# Shaping a minibinder against a mycobacterial zinc-finger protein

The starting design is a helical minibinder of 89 residues that rests two helices against a zinc-finger domain-containing protein from Mycobacteriaceae. Every structure and binding outcome here is a computational prediction, and none comes from an experiment.

Target sequence: MTVYDNTVPAIDCVEFVHLVDDLVDSDPQQWGAIVEKHLQDCPPCLVYLQQMLDLKILLNVAFDGEKLSNEQIAGVINAINAFRTSEQ

Starting design: SPAEEEERLARSMFQKLLAIANALIATIKALKRERRESPGDEEVEERFERKRRVLREIIERMVEGMRGTPFAEEAEEFARENLRFLEEN

Folding the sequences together gives this model.
């Protein structure tokens, strides 16, 4: 637990949500003071991030033992995005 | 306001859960075809069961996570619509 530091810039929950996809793929020690301050100040965003980390684990379980190339991983992500836009 | 921020977080989580669930459904449909083309293949069966188990977990999280939010009815409808798919071989 860190002492509250008013010199660290604050971000809002919308900005935080945009960062989450990058945060779940990164080392927590690299998240930085801005992210850490927001998580201390915003319990709902802490819960949101924890849920996203859990989803990453579930996805790894779903595809464990499959030798997905970076291209195949990108293809799954693209299929999700294409599905969202084409189904409207 | 705090209520609006909580709703935005819930909406964002619900949208991600839906996207992941729909991607899993698509891959499971492809695996059902592969199972028919390669009956008794243990690797294909293991991949199928693993993805079905994860999809069930995603749907359960969707229903529980959206309870008490404006998205609760939509989450439960998604679960009902996909229950048969989850239980079919």
């Amino acid at each position: 637990m860190t002492v509250y530091d008013n010199t660290v810039p604050a971000i809002d929950c919308v900005e935080f949500v945009h960062l989450v996809d990058d945060l779940v793929d990164s080392d927590p020690q690299q998240w930085g003071a801005i992210v850490e301050k927001h998580l201390q100040d915003c319990p709902p965003c802490l819960v949101y991030l924890q849920q996203m980390l859990d989803l990453k684990i579930l996805l790894n379980v779903a595809f464990d033992g499959e030798k997905l190339s970076n291209e195949q991983i990108a293809g799954v992500i693209n299929a999700i995005n294409a599905f969202r836009t084409s189904e409207q | 306001s705090p209520a609006e921020e909580e709703e935005r977080l819930a909406r964002s989580m619900f949208q991600k859960l839906l996207a992941i669930a729909n991607a899993l459904i698509a891959t499971i449909k492809a695996l059902k075809r592969e199972r028919r083309e390669s009956p008794g293949d243990e690797e294909v069966e293991e991949r199928f069961e693993r993805k079905r188990r994860v999809l069930r977990e995603i749907i359960e999280r969707m229903v529980e996570g959206m309870r008490g939010t404006p998205f609760a009815e939509e989450a439960e409808e998604f679960a009902r619509e996909n229950l048969r798919f989850l239980e079919e071989n």

Along binder helix 1, Leu9, Ser12, Met13 and Lys16 gather around the target's Tyr48, and Lys16 also pairs with target Asp21. Leu17, Ile20 and Leu24 follow a hydrophobic strip made of the target's Leu55, Leu59 and Phe63. On binder helix 2, Val54 sits against target Leu58, Val61 and Ala62, while Arg47, Arg50 and Lys51 form salt bridges with target Glu66.

All substitutions are in the binder. Each mutant is made from the parent, the best design so far, and replaces it only if predicted to bind better.

## Helix 2 and the middle of helix 1

Binder Glu60, on helix 2, has no lasting contact with the target. Should we expect E60R to boost binding?

Yes, a boost is predicted, and this mutant becomes the parent. Arg60 makes no lasting contact either, although binder Ile58 now meets target Leu58. The charge reversal may act indirectly, but the contacts do not establish how.

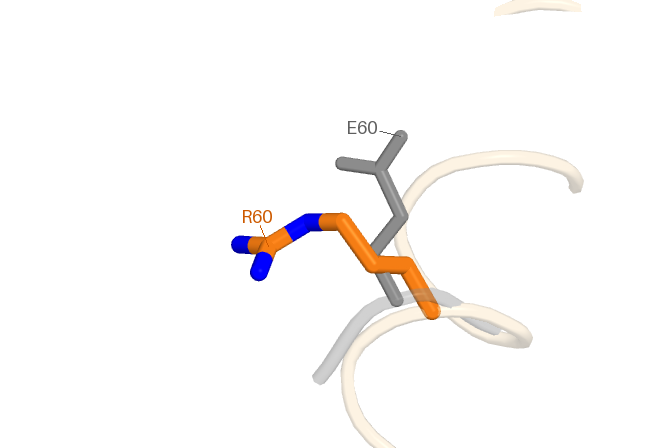
E60R, with no target residue near enough to draw; close-ups show old side chains in gray, new ones in orange and target residues in blue. Here and below, any dashes link polar atoms that lie close in one sampled model; only those that persist from model to model count as bonds in the text.

On helix 1, Met13 lies against the target's Tyr48, Gln51 and Met52, and Leu17 against its Leu55. What are M13A and L17F together likely to do to binding?

They are likely to enhance it, and both carry forward. Ala13 keeps only target Tyr48, while Phe17 covers target Gln51 and Leu55. Binder Ala23 also gains target Ile80, and binder Ile58 gains target Leu55. Shrinking one side chain may make room for a ring one turn away, though neither substitution is tested alone.

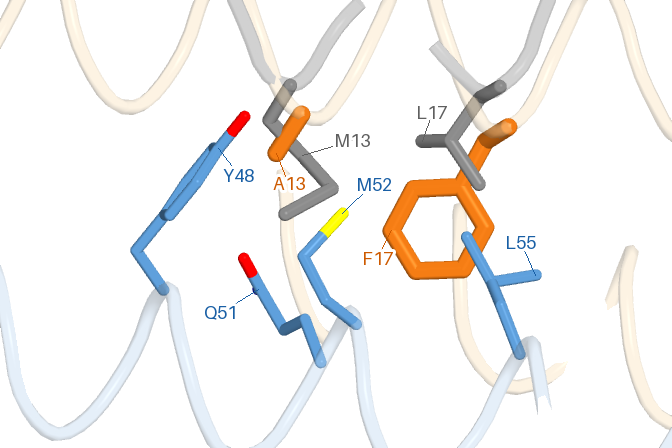
M13A and L17F with target Tyr48, Gln51, Met52 and Leu55.

In this parent, helix 1 places Glu6 against target Pro44 and Lys16 against target Met52. Does combining E6A and K16R favour binding or disfavour it?

Neither, the prediction suggests, so the parent stays. Ala6 retains the proline contact, and Arg16 touches target Met52 and Phe83 while forming a salt bridge with Asp21. An exposed ion pair may barely repay the cost of displacing water.

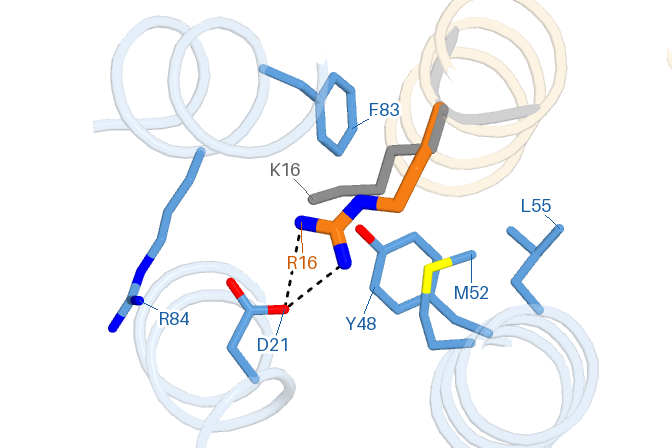
K16R among target residues including Asp21, Met52 and Phe83.

Binder Lys29, on helix 1, stays clear of the target, whereas Arg61 on helix 2 forms a salt bridge with target Asp54. Should we expect a boost from K29R with R61Q?

No, expect essentially no change. Arg29 also stays clear, Gln61 only grazes target Asp54 and Leu58, and binder Ala23 loses target Ile80. The salt bridge therefore looks dispensable.

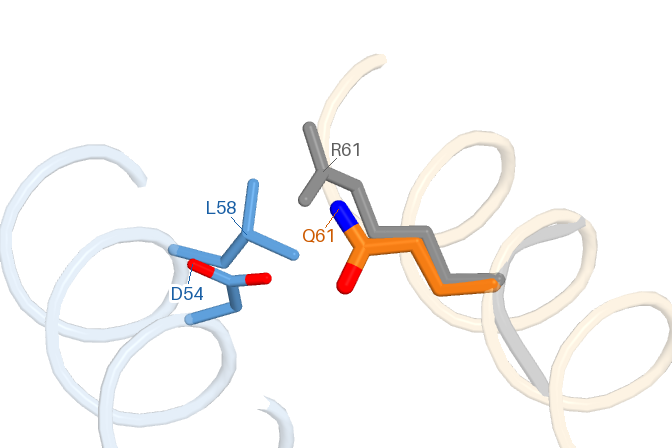
R61Q beside target Asp54 and Leu58.

## Around the target's hydrophobic strip

Binder Lys16 touches target Met52. On helix 2, Val54 nestles among the target's Leu58, Val61 and Ala62, and Glu57 leans on that same leucine. What are K16V, V54I and E57L likely to do to binding?

They are predicted to diminish it greatly. The binder shifts, Ile54 and Leu57 both lose target Leu58, and binder Arg47 and Arg50 lose contacts with the target's loop. Val16 reaches target Met52 and Leu55, and binder Thr27 gains a hydrogen bond to target Gln72. Extra bulk at position 54 may unseat the helix, but any of the three substitutions could contribute.

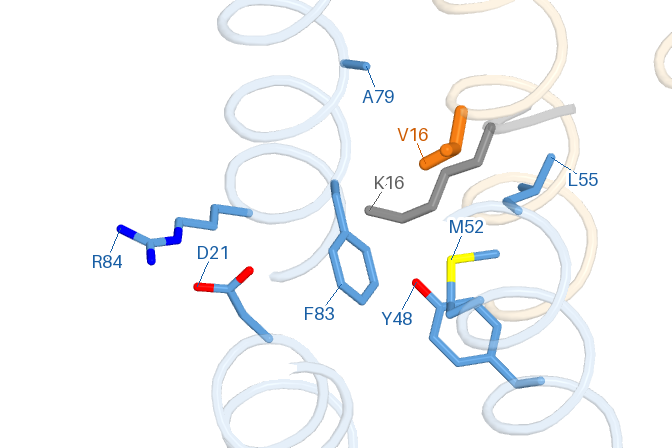
K16V among target residues including Asp21, Met52 and Leu55.

Ala19 on binder helix 1 skims target Ile80. On helix 2, Ile58 rests on target Leu55 and Leu58, and Arg61 pairs with target Asp54. Do A19G, I58V and R61I favour binding or disfavour it?

They strongly disfavour it in the prediction, and the binder shifts. Gly19 still skims the isoleucine, Val58 loses target Leu55, and Ile61 hardly reaches the target. Since an earlier mutant tolerates losing the salt bridge, thinner packing at 58 or a helix loosened by glycine seems a likelier cause, though neither is isolated.

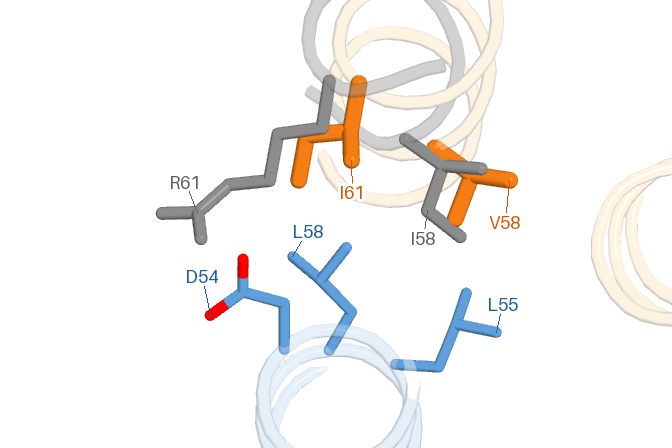
R61I and I58V with target Asp54, Leu55 and Leu58.

The parent's Lys16 lies against target Met52. Should we expect K16Y to boost binding?

No, predicted binding holds about level. Tyr16 keeps that contact, adds target Ile80 and Arg84, and hydrogen bonds to the arginine. Binder Ala23 meanwhile loses Ile80, so the ring may be redistributing contact more than improving it.

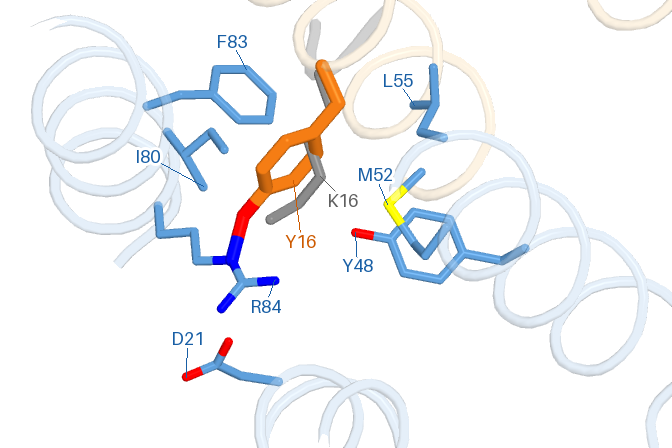
K16Y among target residues including Met52, Ile80 and Arg84.

## The target's Phe63 and the adjoining loop

Arg47, on binder helix 2, forms a salt bridge with target Glu66. What is R47E likely to do to binding?

Likely nothing of note. Glu47 has no stable partner, binder Lys51 loses its own bridge to Glu66, and binder Arg50 loses a hydrogen bond to the backbone of target Asp64. These polar links apparently add little, perhaps because water competes well for them.

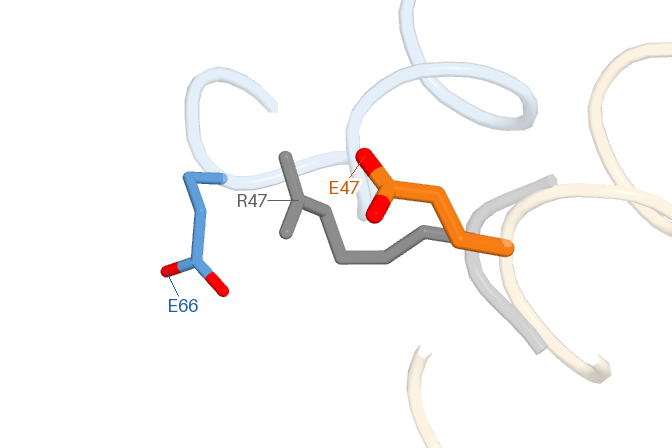
R47E beside target Glu66.

Ala23, on binder helix 1, touches target Ile80. Does A23F favour binding or disfavour it?

Neither, it seems from the prediction. Phe23 lies against the target's Phe63, Gly75 and Val76 instead of Ile80. There appears to be room for a ring, but it may merely exchange one nonpolar contact patch for another.

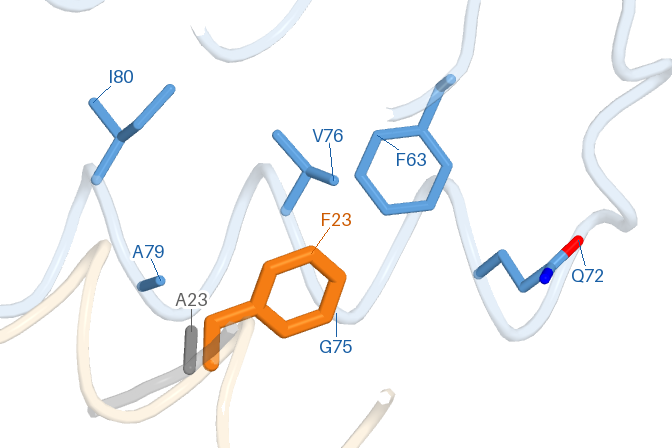
A23F among target residues including Phe63, Gly75, Val76 and Ile80.

## The inner face of helix 1 and the binder's periphery

Binder Ser12 hydrogen bonds to target Tyr48, binder Ile20 touches target Leu55, Leu59 and Ile77, and Ala75 on helix 3 is outside the interface. Should we expect S12L, I20A and A75S to boost binding?

Yes, a boost is likely, and all three enter the parent. Leu12 gives up the hydrogen bond and lies against target Val17 and Tyr48. Ala20 keeps only target Leu59, and Ser75 remains outside. Burying more nonpolar surface at position 12 is a plausible explanation, but the credit belongs to the set.

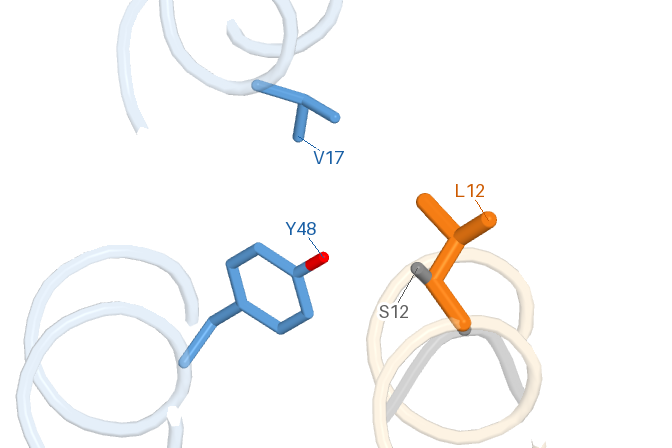
S12L with target Val17 and Tyr48.

Neither Lys32 on binder helix 1 nor Glu64 on helix 2 holds a contact with the target. What are K32R and E64R likely to do to binding?

Next to nothing is predicted. Neither arginine engages the target, which probably explains the result, although binder Leu24 picks up target Ala62.

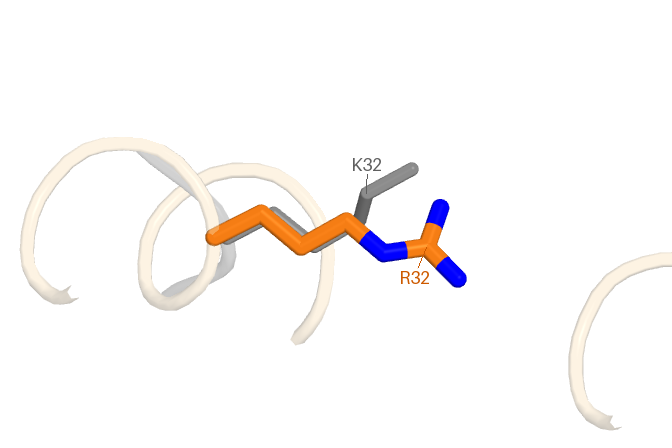
K32R, with no target residue near enough to draw.

The parent thus keeps Glu64, away from the interface. Does E64R alone favour binding or disfavour it?

Neither, by the computation. Arg64 again finds no partner, while binder Ala19 gains target Phe83. The benefit of E60R apparently does not extend to every such charge reversal on helix 2.

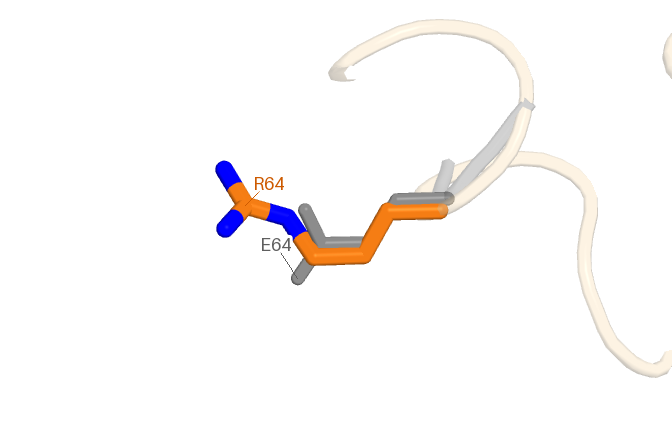
E64R, with no target residue in drawing range.

Binder Ala30, on helix 1, and Glu64 lie off the interface, while Arg61 pairs with target Asp54. Should we expect a boost from A30E, R61F and E64R?

No, expect about the same binding. Glu30 and Arg64 stay unengaged, Phe61 rests on target Asp54 and Leu58, and binder Arg50 loses a hydrogen bond to target Ala62. Position 61 again seems able to do without its charge.

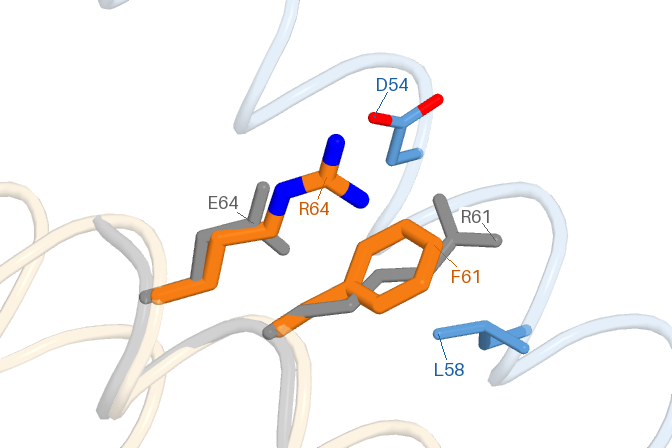
R61F and E64R with target Asp54 and Leu58.

## From the target's Cys13 and Pro44 to Phe63

Early in helix 1, Glu5 brushes target Cys13, and Arg8 brushes target Cys13, Val14 and Val17. Farther along, Ala20 touches target Leu59. What are E5R, R8K and A20V likely to do to binding?

They are likely to leave it much as it is. Arg5 settles against the cysteine, Lys8 has no lasting contact, and Val20 reaches target Leu55 as well as Leu59. Refilling the space at position 20 seems to offer little, unless the other substitutions mask a gain.

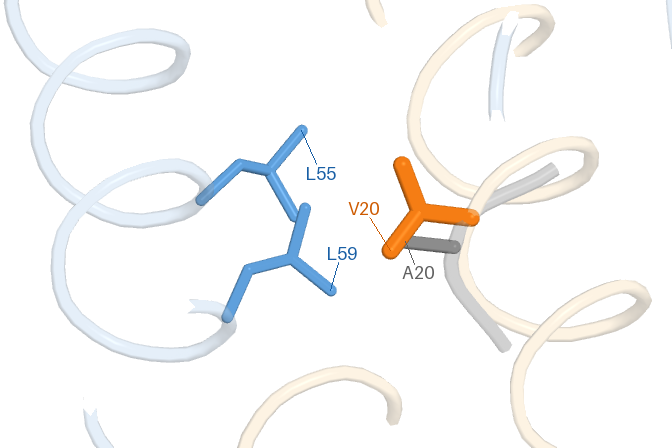
A20V with target Leu55 and Leu59.

Binder Glu6 touches target Pro44, binder Leu9 fits against target Pro44, Cys45 and Tyr48, and binder Val54 against target Leu58, Val61 and Ala62. Do E6D, L9V and V54L favour binding or disfavour it?

They are predicted to disfavour it heavily. Asp6 and Leu54 keep the same partners, but Val9 exchanges target Pro44 and Cys45 for Cys13. Binder Leu12 loses target Tyr48, and binder Arg50 no longer lies against target Val61. Valine may be too short at 9, leucine too bulky at 54, or both.

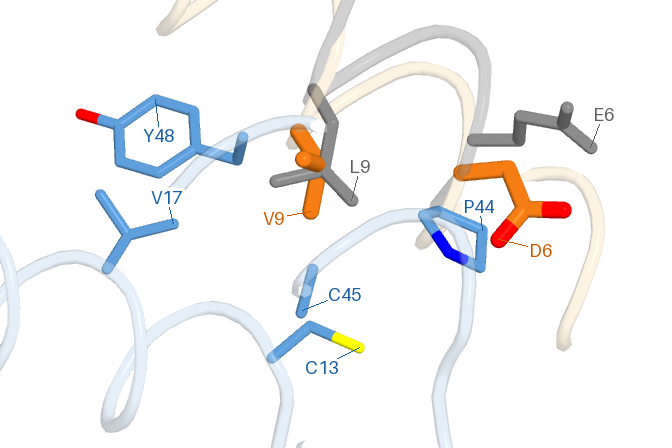
L9V and E6D with target Cys13, Val17, Pro44, Cys45 and Tyr48.

Binder Ala13 sets its methyl group against target Tyr48. Should we expect A13Y to boost binding?

No, expect a decline. Tyr13 keeps that contact and hydrogen bonds to target Gln51, and binder Phe17 gains target Met52, but binder Glu6 leaves target Pro44. A second ring beside Phe17 may crowd the helix enough to outweigh the new bond.

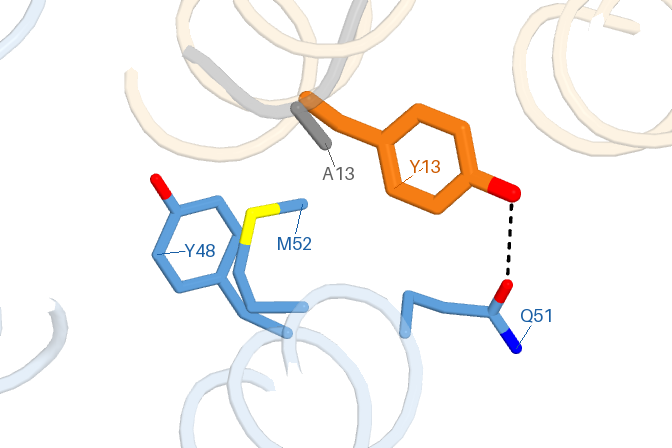
A13Y with target Tyr48, Gln51 and Met52.

The parent's Glu6 rests on target Pro44. What is E6S likely to do to binding?

Likely nothing appreciable. Ser6 only grazes the proline, so this contact seems minor, and its loss probably does not explain the result of A13Y.

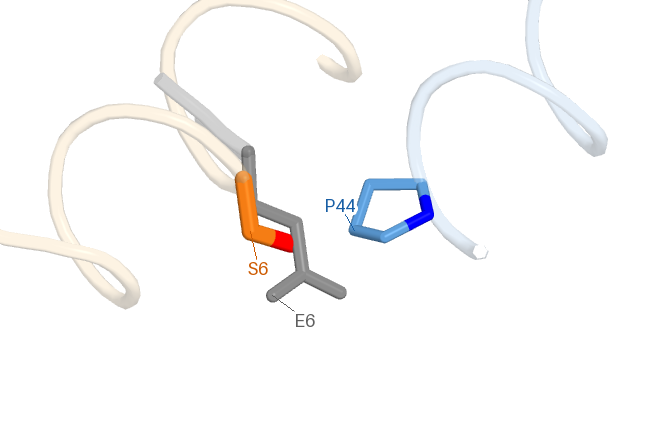
E6S beside target Pro44.

Binder Phe17 covers target Gln51 and Leu55, binder Ala23 now has no stable partner, and binder Val54 meets target Leu58, Val61 and Ala62. Do F17V, A23M and V54F favour binding or disfavour it?

They sharply disfavour predicted binding. Val17 scarcely reaches target Met52 and Leu55, although Met23 gains target Leu59, Phe63 and Val76, and Phe54 keeps the valine's partners. A gap at 17 and crowding at 54 are both plausible, and this mutant cannot separate them.

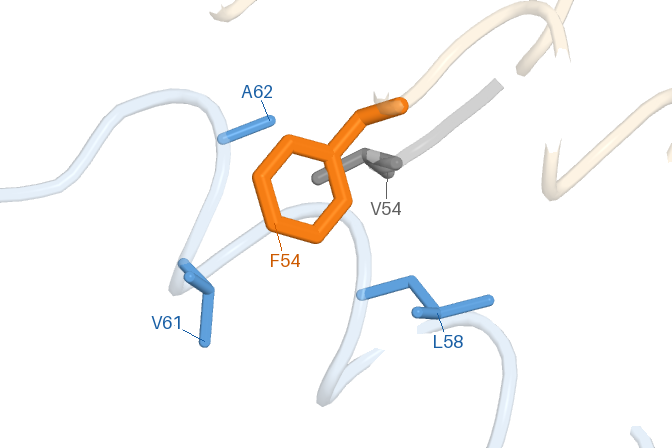
V54F with target Leu58, Val61 and Ala62.

Thr27 on binder helix 1 touches target Phe63, while binder Glu64 remains unengaged. Should we expect T27S with E64R to boost binding?

No, expect no real change. Ser27 keeps the contact, suggesting that threonine's methyl group is unnecessary, and Arg64 has no partner. Binder Leu24 gains target Ala62, while binder Arg50 and Lys51 lose their hydrogen bonds to its backbone, and Arg50 loses its bridge to target Glu66.

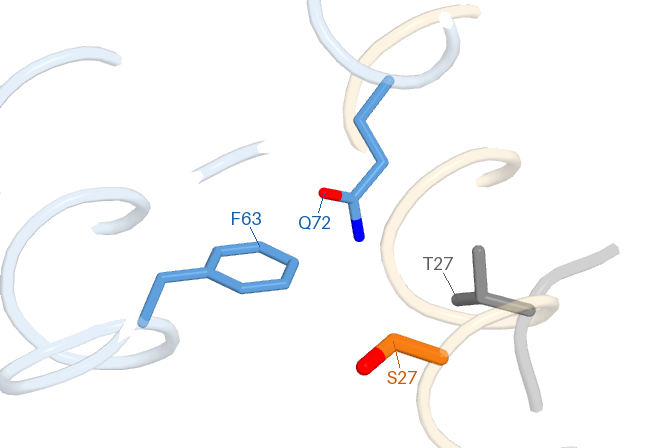
T27S with target Phe63 and Gln72.

## The whole interface

The best design carries S12L, M13A, L17F, I20A, E60R and A75S, and is predicted to bind far better than the start, with a confidently modelled interface.

Final design: SPAEEEERLARLAFQKFLAAANALIATIKALKRERRESPGDEEVEERFERKRRVLREIIRRMVEGMRGTPFAEESEEFARENLRFLEEN

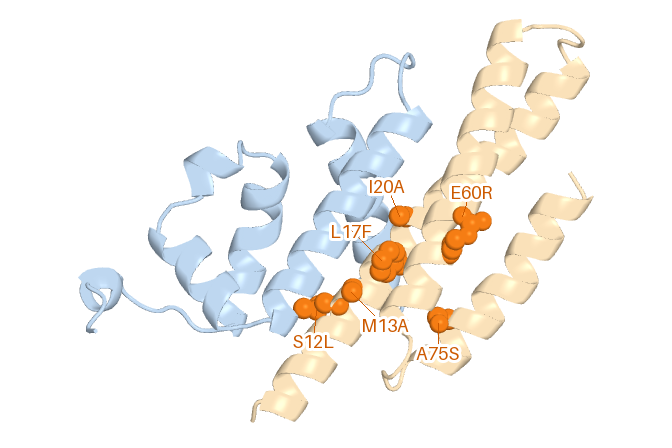
The final complex, with the target pale blue, the binder pale orange and side chains that differ from the start as orange spheres.

The predictions favour a closely fitted nonpolar face running from the target's Tyr48 through Leu55 and Leu58 to Phe63. On binder helix 1, that means leucines at 9 and 12, a small residue at 13 beside an aromatic one at 17, and alanine or valine at 20, with Leu24 continuing the face. On helix 2, they favour keeping the compact Val54 and the longer Ile58. Most of these preferences are inferred from substitutions made together.

Charged contacts look more negotiable. Binder Arg47 and Arg61 can give up their salt bridges at little predicted cost, and position 16 accepts lysine, arginine or tyrosine. Binder Arg50 and Lys51 reach the target's backbone and Glu66, but are never themselves replaced.

The clearest single substitution to avoid is tyrosine at 13. Every mutant that enlarges Val54, or puts valine at 9, 16, 17 or 58, also fares far worse, though always alongside other substitutions. Extra contacts at the rim often leave predicted binding unchanged, so the predictions favour preserving the central fit over simply touching more of the target.